Designing a nanobody against a bacterial ribbon-helix-helix domain-containing protein

The target, a bacterial ribbon-helix-helix domain-containing protein: MLTTTRFLPPEAVMCDIYASTDPSLYQSVARSVRIGGVVTSIKVERHFWQILEDIAAEGGLSLPQFLTQLHDEVIERRGEIGNFASLLRVVCATYLNRQLKP

The starting nanobody, numbered sequentially along its chain: QVQLVESGGGSVQAGGSLRLSCAASGSTSSISLYGWFRQAPGKEREGVAALNLLLGWTYYADSVKGRFTVSLDNAKNTVYLQMNSLKPEDTALYYCAAGPIALRGPLRPSKYDYWGQGTQVTVSA

Every structure and binding outcome here is predicted by computation, and none has been measured.

Round 1 makes the mutation T58R in the nanobody's CDR2, where Thr58 forms a backbone hydrogen bond to target Arg77. Predicted binding is weaker than for the starting design, and the variant has no reliable docked position. A backbone bond does not require a particular side chain, so the trouble may be a new positive charge near Arg77.

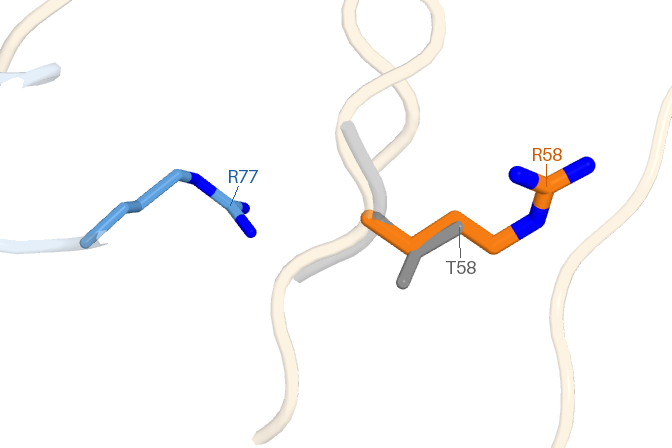
T58R beside target Arg77, with the old side chain in gray, the new one in orange and the target in blue. Each close-up shows one of several predicted models, with close polar atoms joined by dashes; the discussion ignores those that don't recur across predictions.

Round 2 combines P100R and L103W in CDR3. Pro100 rests against target Glu58, and Leu103 against target Phe66, Gln69 and Leu70. Predicted affinity falls, and the model cannot place the binder with confidence. Tryptophan may be too bulky for the leucine's site, but the effects of the two mutations cannot be separated.

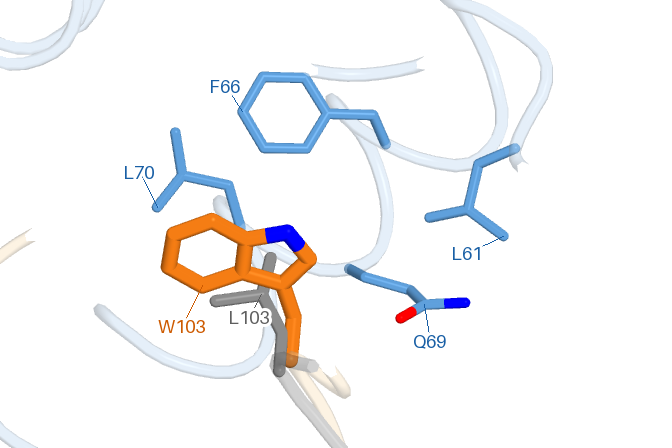
L103W with target Leu61, Phe66, Gln69 and Leu70.

Round 3 introduces two tyrosines, L53Y in CDR2 and I101Y in CDR3. Leu53 lies against target Arg98, while Ile101 only grazes target Ile55 and Gly59. The pair is computed to be strongly unfavorable, leaving no dependable model of the complex. Either ring could be crowding the interface.

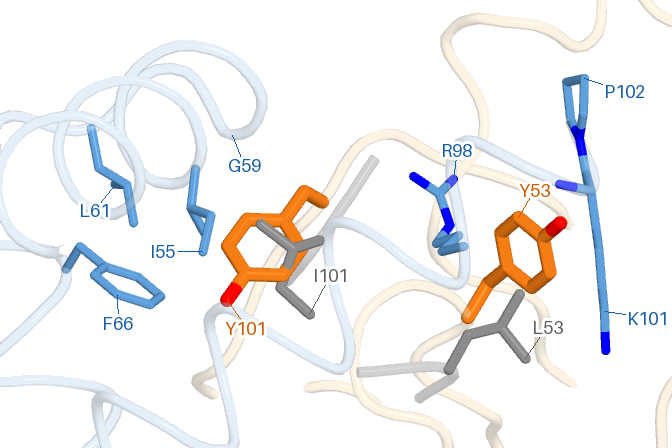
I101Y and L53Y with target Ile55, Gly59, Leu61, Phe66, Arg98, Lys101 and Pro102.

Round 4 tries Y59F in CDR2, removing the hydroxyl from a tyrosine that leans on target Arg77. The variant is predicted to bind more weakly, and its placement is uncertain. Since phenylalanine keeps the ring, the hydroxyl appears to matter, although the packing contact alone does not explain why.

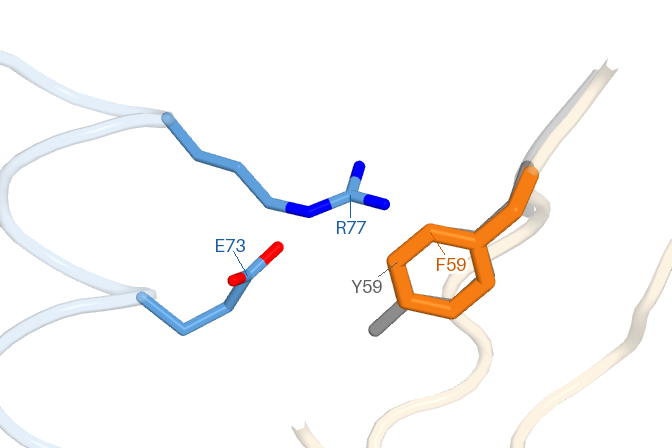
Y59F with target Glu73 and Arg77.

Round 5 tests P100K, replacing the CDR3 proline that touches target Glu58. Predicted binding is stronger, and this design becomes the current lead. Lys100 itself makes no persistent contact. Elsewhere, binder Thr28 gains a backbone hydrogen bond to target Arg98, binder Leu55 reaches target Leu70, and binder Trp57 trades target Leu70 for Arg78. The benefit may therefore be indirect, with the loss of a rigid proline letting the loops settle differently.

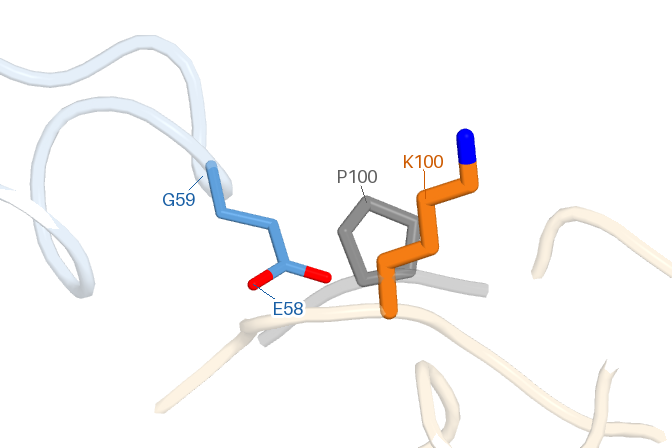
P100K with target Glu58 and Gly59.

Round 6 adds S29R in CDR1 and W57F in CDR2. Ser29 makes a backbone hydrogen bond to target Gln99, and Trp57 covers target Glu73, Val74, Arg77 and Arg78. Predicted affinity rises, so both mutations join P100K in the current lead. Arg29 keeps the serine's bond, adds another to the backbone of Gln99 and packs against that residue. Phe57 covers the same four residues with a smaller ring, while binder Leu55 gains contact with target Glu73 and Val74, and binder Tyr59 with target Arg77. Longer reach at 29 or a closer fit at 57 could be responsible.

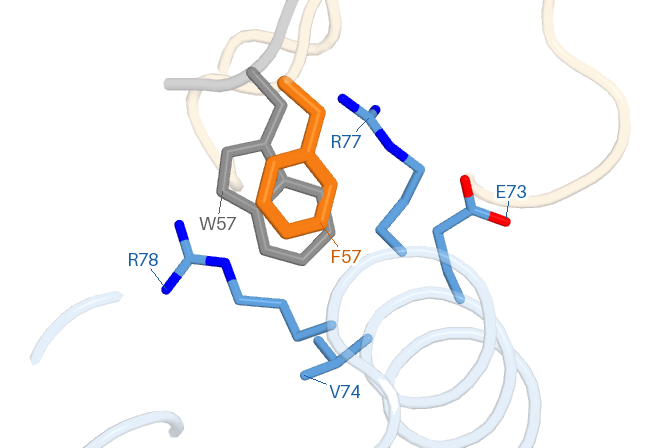
W57F with target Glu73, Val74, Arg77 and Arg78.

Round 7 makes Y59S. In the current lead, Tyr59 hydrogen-bonds to target Glu73 and packs against both Glu73 and Arg77. The mutation is computed to be unfavorable. Ser59 forms a hydrogen bond to Arg77 but loses the packing and the link to Glu73. Together with Y59F, this suggests that the site needs both the ring and the hydroxyl at its tip.

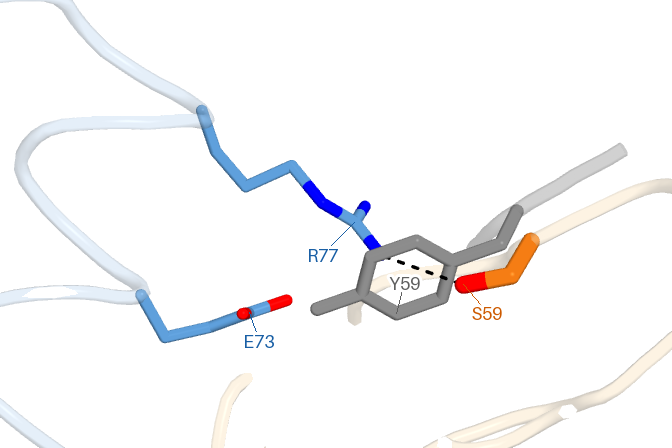
Y59S with target Glu73 and Arg77.

Round 8 places proline in CDR2 with T58P, at the threonine whose backbone bonds to target Arg77. Predicted binding is weaker. The bond survives, so the contacts do not account for the loss. Proline restricts backbone geometry and may strain this stretch of the binder.

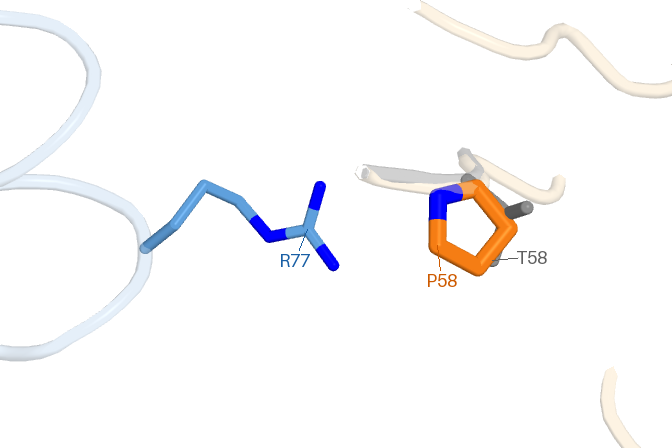
T58P with target Arg77.

Round 9 introduces L54R in CDR2, where Leu54 sits against target Tyr95. Predicted affinity falls sharply, and no trustworthy binding arrangement emerges. A likely reason is that a long, charged side chain fits poorly where a compact hydrocarbon meets an aromatic ring.

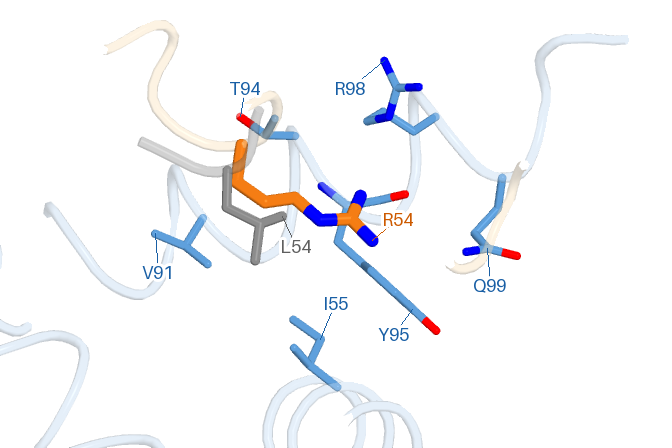
L54R, laid onto the earlier design's pose, with target Ile55, Val91, Thr94, Tyr95, Arg98 and Gln99.

Round 10 tries Y59I on the tyrosine that engages target Glu73 and Arg77. This variant is predicted to bind more weakly than the current lead. Ile59 still touches Arg77 but offers Glu73 no hydrogen bond, and binder Thr58 loses its backbone bond to Arg77. Hydrophobic bulk alone seems an inadequate substitute for tyrosine.

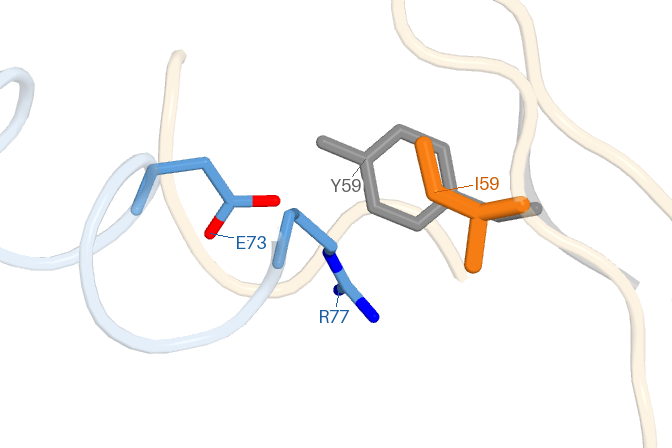
Y59I with target Glu73 and Arg77.

Round 11 makes Y59Q, exchanging the ring and hydroxyl that meet target Glu73 and Arg77 for an amide. Predicted binding is much weaker. Gln59 merely brushes Arg77. Glutamine can form hydrogen bonds, but it probably lacks the flat, rigid shape that lets tyrosine lie along the arginine while holding a donor next to the glutamate.

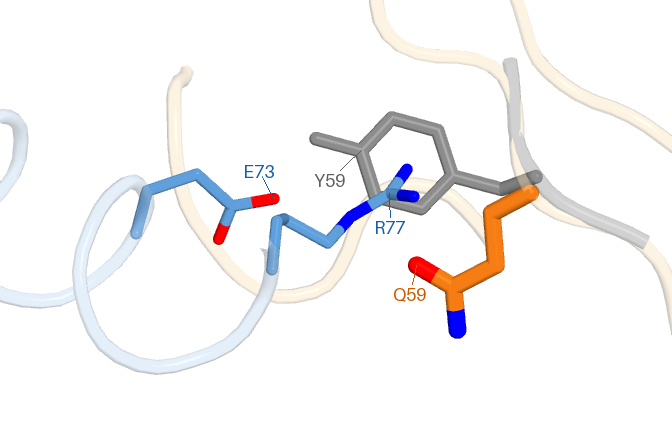
Y59Q with target Glu73 and Arg77.

Round 12 tests T58Q, again at the residue with a backbone bond to target Arg77. Predicted affinity is essentially unchanged, and the current lead keeps Thr58. Gln58 preserves the bond and adds nothing. This position seems to work through its main chain, tolerating a neutral polar replacement better than a positive charge or a proline.

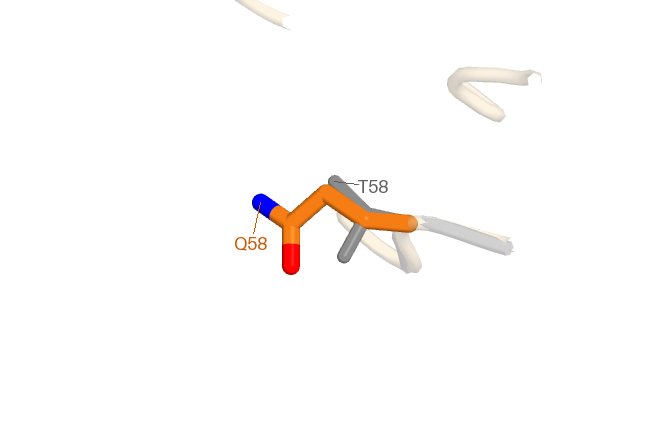
T58Q, with no target residue close enough to be drawn.

Round 13 makes L54Q, putting an amide in place of the leucine that contacts target Tyr95. The mutation is computed to be highly unfavorable, and the binder cannot be docked with any certainty. Glutamine is uncharged and close to leucine in size, so arginine's charge and length were probably not the whole problem. The site appears to need a nonpolar side chain.

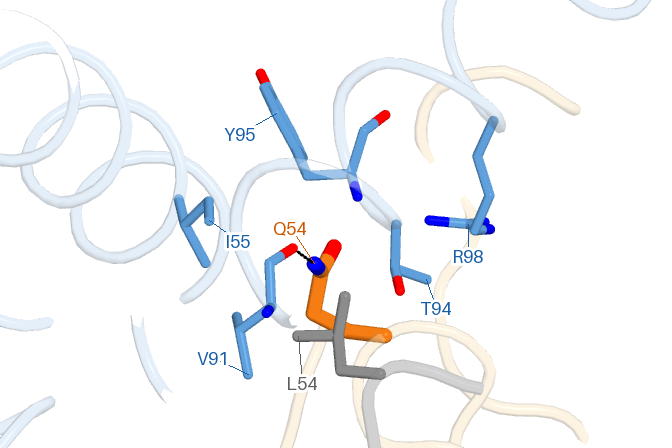
L54Q with target Ile55, Val91, Thr94, Tyr95 and Arg98.

Round 14 introduces S32W in CDR1, where Ser32 has no lasting contact with the target. The variant is predicted to bind more tightly and becomes the current lead. Trp32 hydrogen-bonds to target Glu58 and packs against target Thr94, Tyr95 and Arg98. Binder Leu54 gains target Phe66 and Val91, and binder Ile101 gains target Tyr95. In exchange, binder Leu53 loses target Arg98, and binder Leu55 loses target Glu73 and Val74. Tryptophan probably fills unused space, offering a broad face for packing and a ring NH for the glutamate.

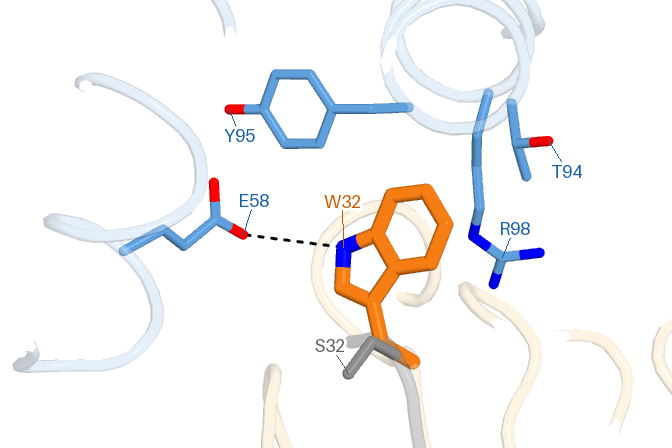
S32W with target Glu58, Thr94, Tyr95 and Arg98.

Round 15 pairs R29Y with F57G. Arg29 now hydrogen-bonds to the backbone of target Lys101, and Phe57 lies across target Glu73, Val74, Arg77 and Arg78. Predicted affinity falls. Tyr29 rests on target Pro102 without the hydrogen bond, and Gly57 holds no regular contact. Losing the phenylalanine's packing is a plausible cause, though the change at 29 may contribute too.

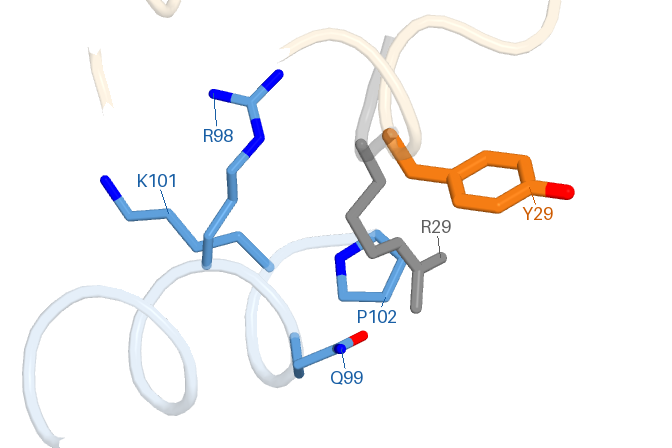
R29Y with target Arg98, Gln99, Lys101 and Pro102.

Round 16 makes L55I in CDR2, shifting the branch point of a leucine that touches target Leu70. Predicted binding stays about level, and the current lead retains leucine. The new isoleucine only skims target Leu70, Glu73 and Val91, while binder Arg104 gains a hydrogen bond to the backbone of target Asp72. These small changes may offset each other.

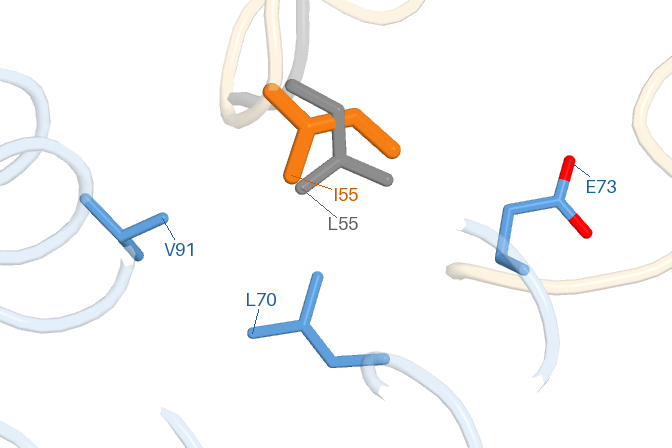
L55I with target Leu70, Glu73 and Val91.

Round 17 tries L54P. Leu54 is now nestled among target Phe66, Val91 and Tyr95. The variant is predicted to bind far more weakly, with no credible pose. Proline is nonpolar, but it is shorter than leucine and constrains the backbone. All three substitutions here suggest that this hydrophobic patch needs leucine's reach and shape as well as its nonpolar character.

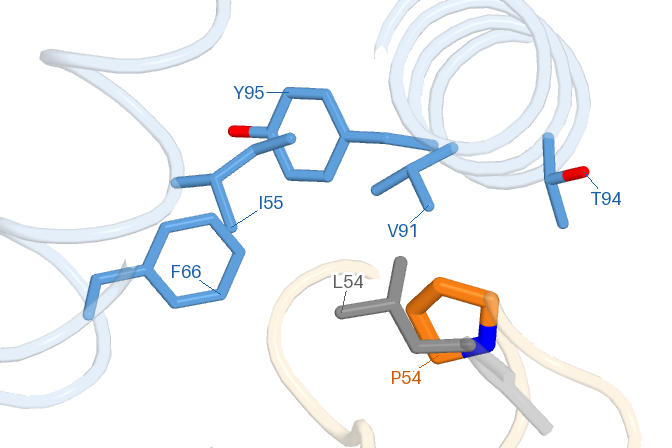
L54P with target Ile55, Phe66, Val91, Thr94 and Tyr95.

Round 18 tests R104L in CDR3. Arg104 packs along target Gln69, Asp72 and Glu73 and forms salt bridges with Glu73 and Glu76. Predicted binding is weaker. Leu104 keeps only the Gln69 contact, and binder Leu54 slips off target Tyr95. This acidic stretch of helix likely favors a long, positively charged partner.

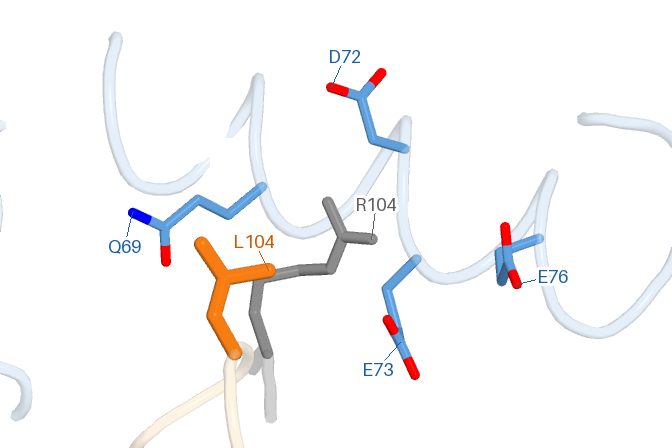
R104L with target Gln69, Asp72, Glu73 and Glu76.

Round 19 makes S30P in CDR1, where Ser30 lightly touches target Glu58. Predicted affinity holds roughly steady, so the mutation is not carried forward. Pro30 packs against target Arg98 and Gln99, binder Arg29 forms a salt bridge with target Glu58, and binder Leu53 and Asn74 both engage Arg98. However, binder Thr28 loses its backbone bond to Arg98, Trp32 loses target Thr94, and binder Ile101 loses target Ile55. The interface seems to rearrange without a net gain.

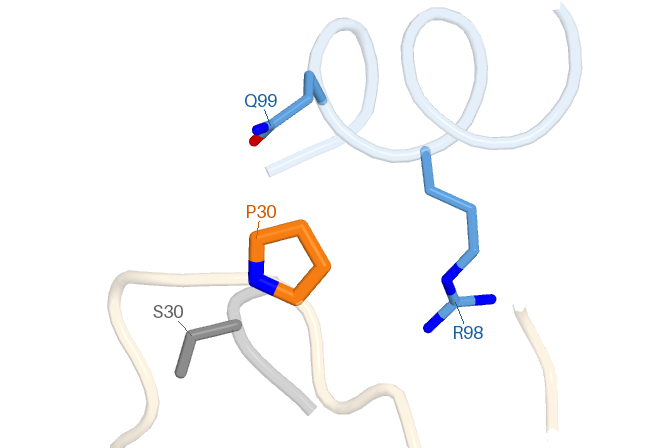
S30P with target Arg98 and Gln99.

The best design overall comes from round 14 and carries S29R, S32W, W57F and P100K. Its interface is modelled with confidence, and its predicted binding is much stronger than that of the starting nanobody.

Its sequence is: QVQLVESGGGSVQAGGSLRLSCAASGSTRSIWLYGWFRQAPGKEREGVAALNLLLGFTYYADSVKGRFTVSLDNAKNTVYLQMNSLKPEDTALYYCAAGKIALRGPLRPSKYDYWGQGTQVTVSA

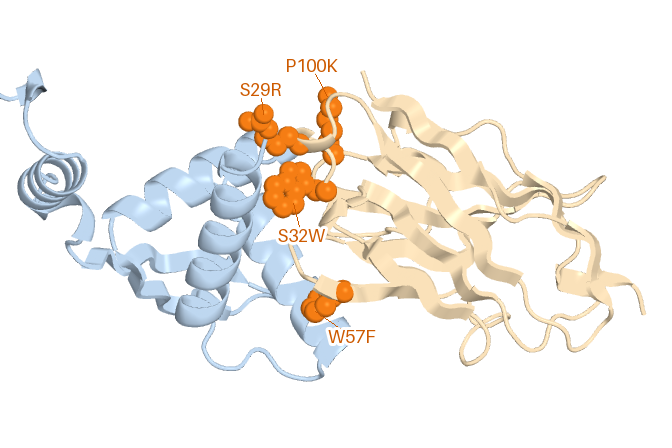
The whole final complex, with the target in pale blue, the binder in pale orange and the side chains that differ from the start as orange spheres.

The predictions favor a binder that combines hydrophobic packing with a few well-placed polar groups. Around target Phe66, Val91 and Tyr95, they favor leucine at binder position 54, with tryptophan at 32 covering Tyr95 and bonding to target Glu58. Aliphatic side chains at binder positions 55, 101 and 103 extend the packing, and position 55 accepts leucine or isoleucine.

Along the target helix from Gln69 to Arg78, the predictions favor tyrosine at binder position 59 and arginine at 104 to meet the acidic residues. An aromatic ring at 57 also appears useful, though it was changed only in paired mutations. Backbone bonds from binder Thr58 to target Arg77, and from binder Thr28 and Ile31 to target Arg98, complete the interface along with the bond from binder Arg29 to the backbone of target Lys101. Lysine is favored over proline at binder position 100, apparently for indirect reasons.

The changes computed to be most costly are arginine, glutamine or proline at 54, glutamine at 59, and tyrosines at 53 and 101 together. The predictions also argue against the other tested replacements for Tyr59, arginine or proline at 58, leucine at 104, and the pairs P100R with L103W and R29Y with F57G.